A leucine exposed on a helix sits at the heart of this site on a carrier domain-containing protein from Mycobacteriaceae, surrounded by other hydrophobic side chains and a polar, partly charged rim. The binder is an antibody Fv, numbered sequentially along each chain. All structures and binding outcomes here are computed, and none has been measured.

Target: MTDIREEVLALVAAMAPDTAGEPELSSALVGDLGYTSLRLLELSIAVERAFELPQLDQEMLAGVATVGDLVNLVQAQKEPI

Starting antibody: VH: EVQLVESGGGLVQPGGSLRLSCAASGFTISNYEMNWVRQAPGKGLEWVSWIEPDDSNKYYADSVKGRFTISRDNAKNSLSLQMNSLRDEDTAVYYCARLLLFIVTEDSNVWGQGTTVTVSS VL: DIQMTQSPSSVSASVGDRVTITCRASQGIDFLLAWYQQKPGKAPKFLIYAADRLVSGVPSRFSGSGSGTDFTLTISSLQPEDFATYYCLQVSEDGATFGGGTKVEIK

That leucine, target Leu41, initially lies against VH Phe102, VL Tyr49 and VL Ala50. Each design modifies the parent, meaning the best antibody so far. Antibody residues are marked VH or VL.

## Design 1: VH Phe102Met

The VH Phe102Met variant's predicted affinity for the target is maintained. In CDR-H3, phenylalanine rests on target Leu41, while methionine also reaches Leu40 and Leu61. A flexible hydrophobic chain seems to suit these leucines about as well as the ring, and the parent stays.

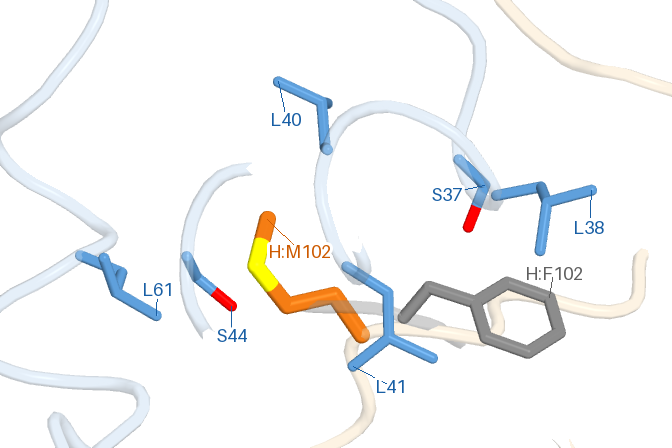
VH Phe102Met is shown with the old side chain gray, the new one orange and target residues, including Leu40, Leu41 and Leu61, blue. Throughout, dashed lines are the polar contacts of just the one model drawn; the description keeps to bonds found in a majority of the models.

## Design 2: VH Glu52Asp

When it comes to VH Glu52Asp, modelled binding stays where it was. Either acid in this CDR-H2 position lies against target Thr36. Elsewhere, the VL Ser56 backbone gains a hydrogen bond to target Gln58 as VL Tyr49 loses its bond to target Gln55, perhaps an even trade.

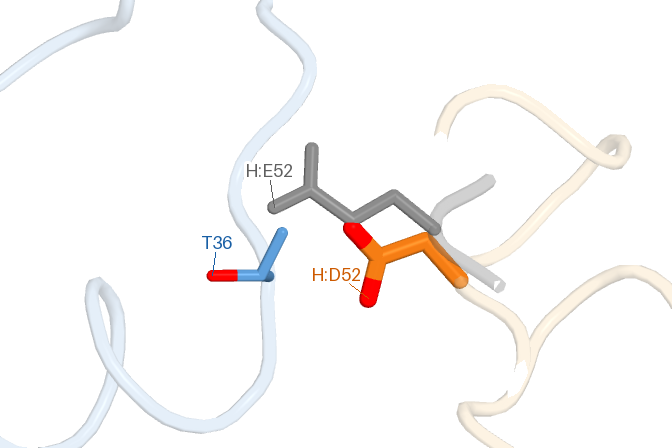
VH Glu52Asp is shown beside target Thr36.

## Design 3: VL Glu93Asp

For VL Glu93Asp, predicted binding is steady. The CDR-L3 glutamate only grazes target Leu38 and Arg39, and aspartate grazes just Leu38, so shortening it probably sacrifices little. The bond from VL Tyr49 to target Gln55 again disappears without evident cost.

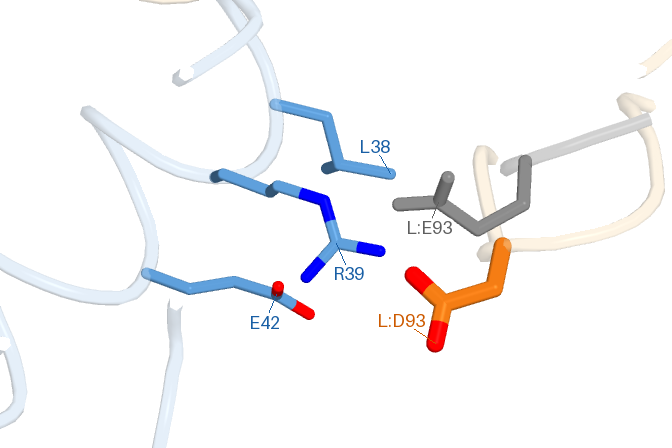
VL Glu93Asp appears with target Leu38, Arg39 and Glu42.

## Design 4: VL Ser56Thr

VL Ser56Thr is probably a neutral change, according to the prediction. Serine in this CDR-L2 position has no consistent partner, whereas threonine hydrogen-bonds to target Gln58. Other contacts form, including a salt bridge from VL Asp30 to target Arg49, while VL Tyr49 releases target Gln55. New contacts do not guarantee a better design.

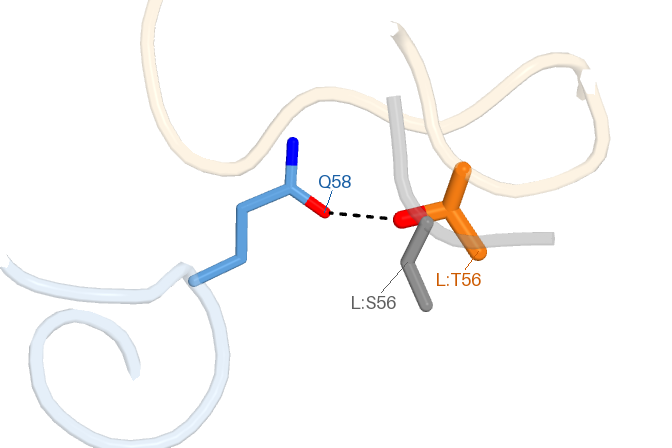
VL Ser56Thr is drawn with target Gln58.

## Design 5: VH Ile103Met

Given VH Ile103Met, binding is expected to be unaltered. The CDR-H3 isoleucine meets target Leu61, and methionine extends that contact to Ala62, amid mixed gains and losses elsewhere. These similarly sized hydrophobic residues appear interchangeable, and the starting antibody remains the parent.

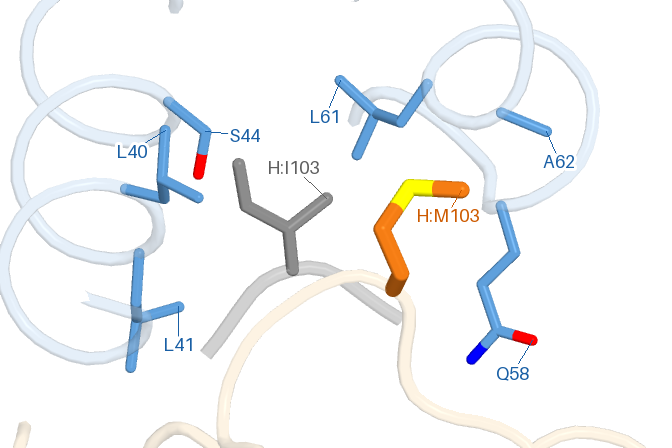
VH Ile103Met is shown near target Leu61 and Ala62.

## Design 6: VH Ile103Pro

The VH Ile103Pro variant's predicted affinity increases. Proline settles against target Ala62 in place of Leu61, while target Arg49 gains a salt bridge from VL Asp30 and packing from VL Phe31. Because proline restricts the backbone, it may hold CDR-H3 in a favorable shape that isoleucine and methionine do not enforce. This design becomes the parent.

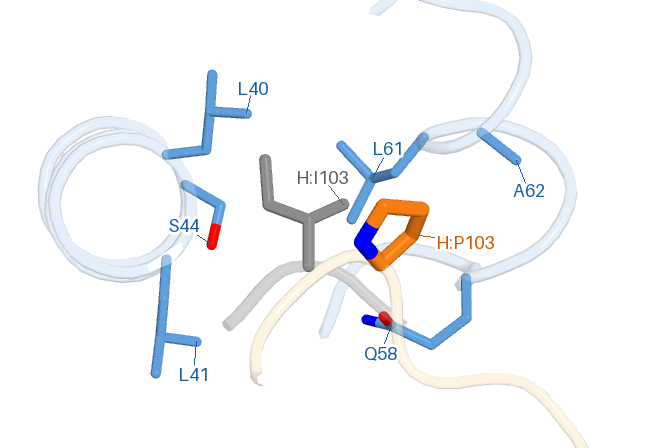
VH Ile103Pro appears with target Gln58, Leu61 and Ala62.

## Design 7: VH Pro103Tyr

With VH Pro103Tyr, modelled binding gets worse. Tyrosine leaves target Ala62 for Leu40 and Leu61 and hydrogen-bonds to the Leu61 backbone. However, the VH Val104 backbone loses its bond to target Gln58, and the VL Asp30 salt bridge breaks. The bulky ring plausibly unsettles a loop shape that proline supports.

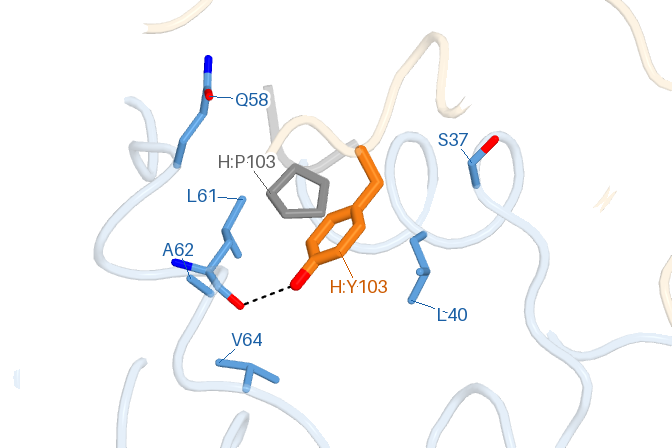
VH Pro103Tyr is drawn with target Leu40, Leu61 and Ala62.

## Design 8: VL Arg53Phe

For VL Arg53Phe, predicted binding is far lower. The parent's CDR-L2 arginine lies along target Ile45 and Gln55 and forms a salt bridge with Glu48. The variant cannot be placed reliably on the target, so its contacts are unknown. A likely cause is that phenylalanine offers the acid neither a charge nor a hydrogen bond.

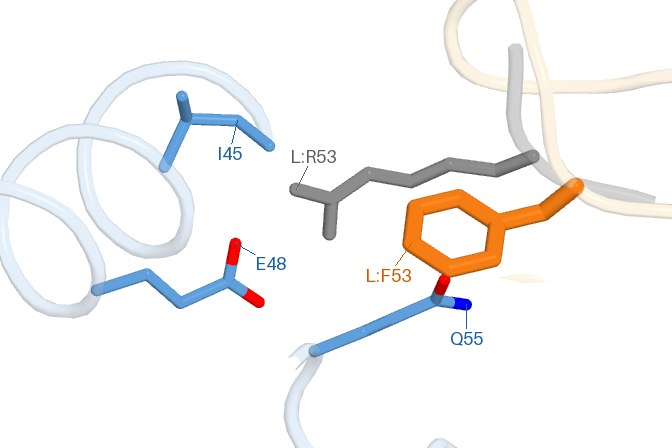
VL Arg53Phe is overlaid on the parent's pose beside target Ile45, Glu48 and Gln55.

## Design 9: VH Phe102Ile

The prediction marks VH Phe102Ile as probably neutral. In this parent, phenylalanine covers target Leu40, Leu41, Ser44 and Leu61, of which isoleucine keeps Leu41 and Leu61. New packing by VH Val104 and VL Leu32 on those same leucines may offset both the smaller footprint and the loss of polar contacts, including the VL Asp30 salt bridge. Phenylalanine stays.

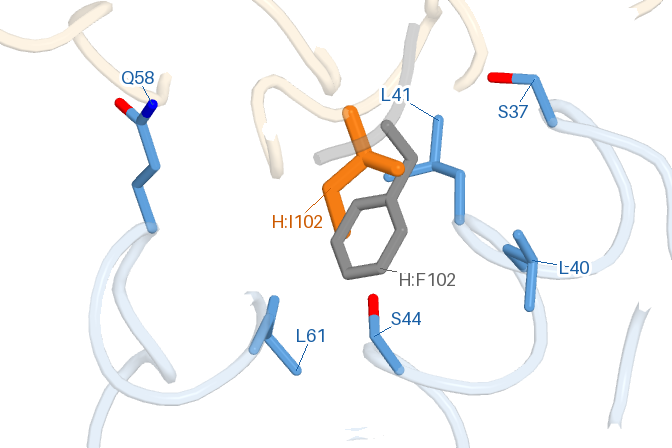
VH Phe102Ile is shown among target Leu40, Leu41, Ser44 and Leu61.

## Design 10: VL Arg53Lys

Given VL Arg53Lys, expected binding is diminished. Lysine preserves the salt bridge to target Glu48 and the packing on Ile45 and Gln55, although VH Glu52 loses target Thr36 and VL Asp30 loses target Arg49. The local contacts do not explain the drop, but arginine's longer reach and flat, branched tip may position the antibody better.

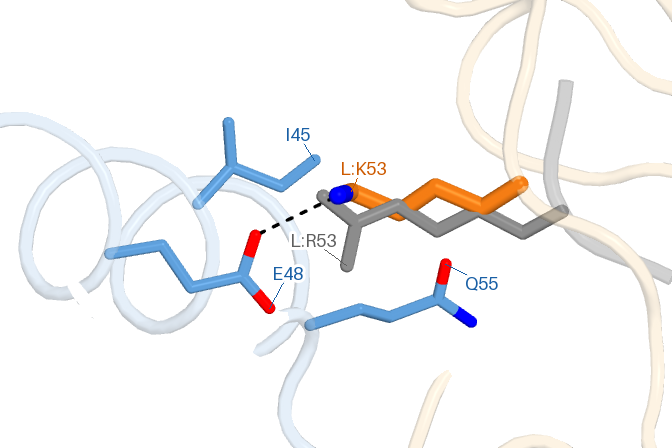
VL Arg53Lys appears with target Ile45, Glu48 and Gln55.

## Design 11: VL Leu32Asn

The VL Leu32Asn variant's computed affinity is maintained. The CDR-L1 leucine touches target Leu38 and Glu42. Asparagine keeps the former contact and hydrogen-bonds to the latter, while the VL Asp30 salt bridge is lost. This boundary between oily and charged surface seems to accept either chemistry.

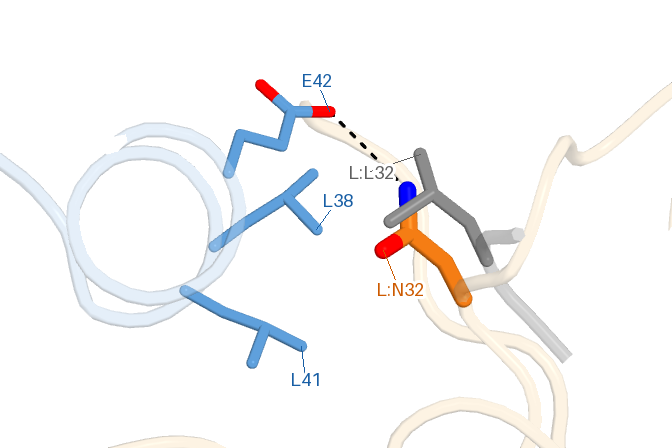
VL Leu32Asn is drawn with target Leu38, Leu41 and Glu42.

## Design 12: VL Arg53Tyr

When it comes to VL Arg53Tyr, predicted binding gets worse. Tyrosine still lies against target Ile45 and Gln55, but meets Glu48 with packing and a hydrogen bond instead of a salt bridge. Its neutral hydroxyl appears to be only a partial substitute for arginine's charged group.

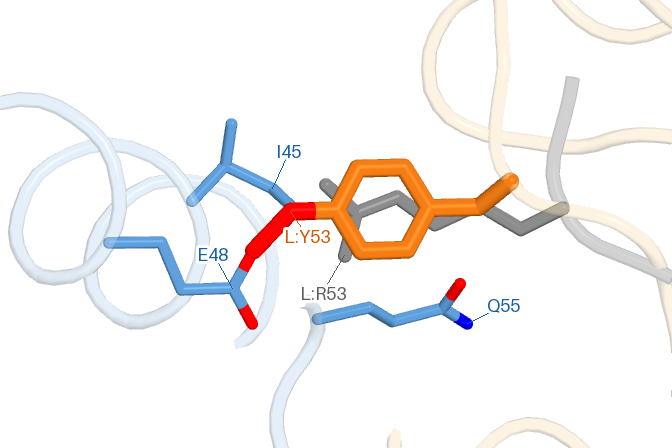
VL Arg53Tyr is shown beside target Ile45, Glu48 and Gln55.

## Design 13: VL Arg53Asn

For VL Arg53Asn, modelled binding is much lower. No trustworthy bound arrangement emerges, but asparagine is probably too short to replace arginine's link to target Glu48. That fits the series: lysine and tyrosine, which still engage the acid, suffer less than asparagine and phenylalanine.

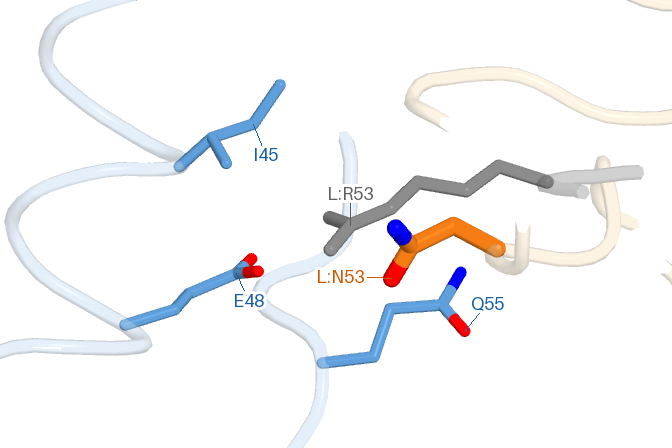
VL Arg53Asn appears with target Ile45, Glu48 and Gln55.

## Design 14: VH Leu101Trp

VH Leu101Trp is predicted to make a far better binder. The CDR-H3 leucine touches target Leu38 and bonds to Ser37 through its own backbone. Tryptophan keeps both interactions and also spreads over target Ser37 and Leu41. Its broad ring likely buries more of the helix surface without disturbing the backbone anchor. This design, which retains VH Pro103, becomes the parent.

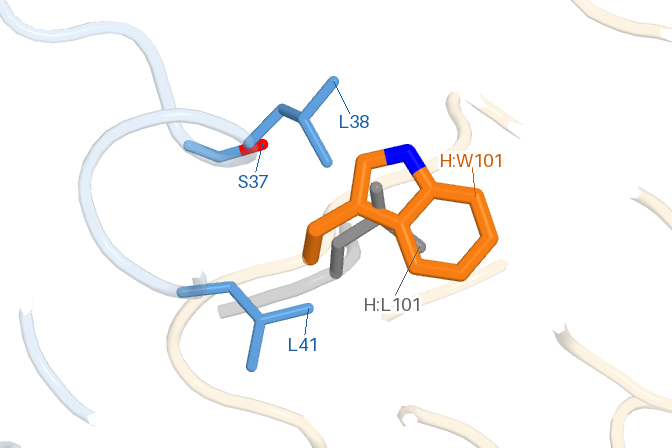
VH Leu101Trp is drawn with target Ser37, Leu38 and Leu41.

## Design 15: VH Glu52Arg, VH Leu100Thr and VL Phe31Thr

Given VH Glu52Arg, VH Leu100Thr and VL Phe31Thr together, expected binding is improved. VH Arg52 keeps the contact with target Thr36 and adds a hydrogen bond to the Gly34 backbone, though it approaches the like charge of target Arg39.

Both threonines ease away from the surface. VH Thr100 in CDR-H3 only brushes target Ser37, where leucine packed. VL Thr31 in CDR-L1 skims target Ile45 and Arg49, where phenylalanine covered both along with Glu42. VL Arg53 also loses touch with target Ile45. No change is tested alone, so none can take the credit, and all three pass into the new parent.

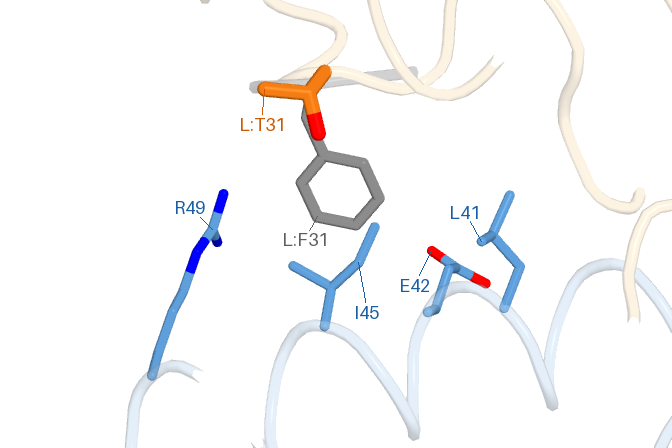
VL Phe31Thr is shown with target Leu41, Glu42, Ile45 and Arg49.

## Design 16: VH Phe102Ile

On this parent, the VH Phe102Ile variant's predicted affinity decreases. Isoleucine retains target Ser37, Leu40, Leu41 and Leu61 but misses Ser44, and VL Tyr49 loses its bond to target Gln55. The same change is neutral in design 9, so the remodelled interface may depend more on the ring's reach. Tolerance in one parent need not carry over to another.

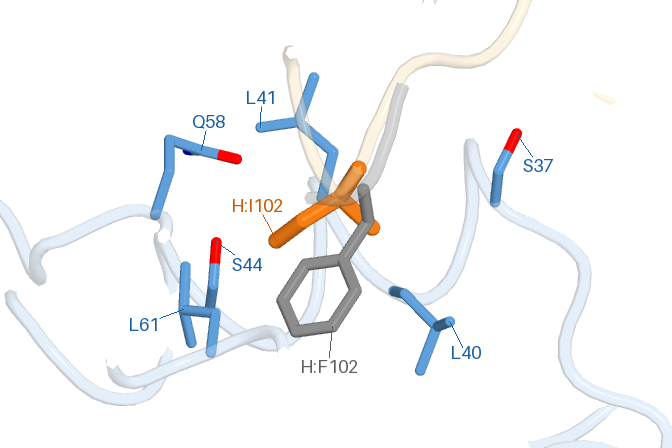
VH Phe102Ile appears among target Ser37, Leu40, Leu41, Ser44 and Leu61.

## Design 17: VL Ser92Asn

With VL Ser92Asn, computed binding stays where it was. Both small polar residues make only glancing contact from CDR-L3 to target Leu38, which probably leaves little to gain or lose. Serine stays.

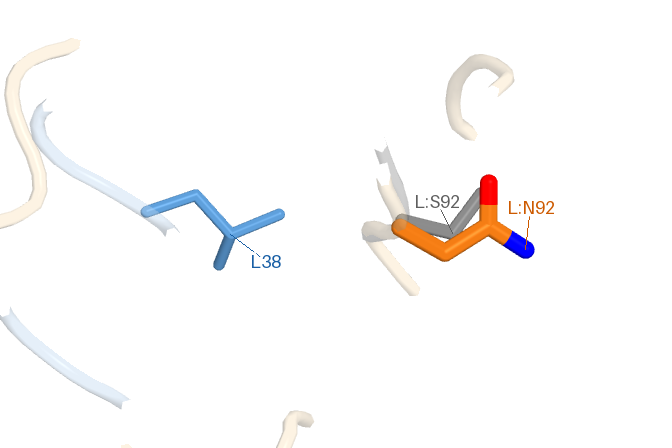
VL Ser92Asn is drawn beside target Leu38.

## Design 18: VL Tyr49Arg

For VL Tyr49Arg, predicted binding is lower. This framework tyrosine rests on target Leu41 and hydrogen-bonds to Gln55 and Gln58, whereas arginine hardly meets Leu41 or Gln58. Neighbors pick up some contacts, but CDR-H3 loses its packing on target Ser44 and Ala62 and its backbone bond to Gln58. A ring with a polar tip seems better matched to this mixed surface.

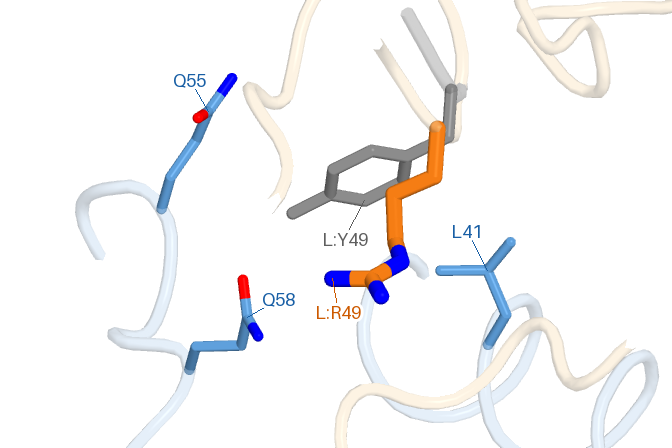
VL Tyr49Arg is shown with target Leu41, Gln55 and Gln58.

## What the target wants

The best antibody overall is design 15, predicted to bind far better than the start. It carries VH Glu52Arg, Leu100Thr, Leu101Trp and Ile103Pro, together with VL Phe31Thr.

Final antibody: VH: EVQLVESGGGLVQPGGSLRLSCAASGFTISNYEMNWVRQAPGKGLEWVSWIRPDDSNKYYADSVKGRFTISRDNAKNSLSLQMNSLRDEDTAVYYCARLTWFPVTEDSNVWGQGTTVTVSS VL: DIQMTQSPSSVSASVGDRVTITCRASQGIDTLLAWYQQKPGKAPKFLIYAADRLVSGVPSRFSGSGSGTDFTLTISSLQPEDFATYYCLQVSEDGATFGGGTKVEIK

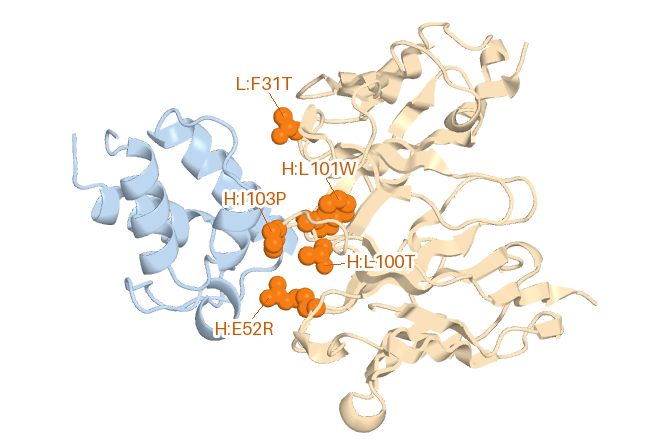
The whole final complex shows the target in pale blue, the antibody in pale orange and side chains that differ from the start as orange spheres.

The predictions favor an aromatic CDR-H3 over the patch around target Leu41. Tryptophan at VH 101 covers target Ser37, Leu38 and Leu41, phenylalanine at VH 102 reaches across to target Ser44 and Leu61, and proline at VH 103 probably steadies the loop beside target Ala62.

At the rim, they favor arginine at VL 53 for target Glu48 and tyrosine at VL 49 to span target Leu41, Gln55 and Gln58. VH Glu33 hydrogen-bonds to target Ser37, though its importance is untested, and VH Arg52, VH Thr100 and VL Thr31 are supported only as a set. Conservative changes at VL 56, 92 and 93 make little difference.

The predictions argue against replacing VL Arg53, even with lysine, against arginine at VL 49 or tyrosine at VH 103, and against trimming VH Phe102 to isoleucine in the final interface.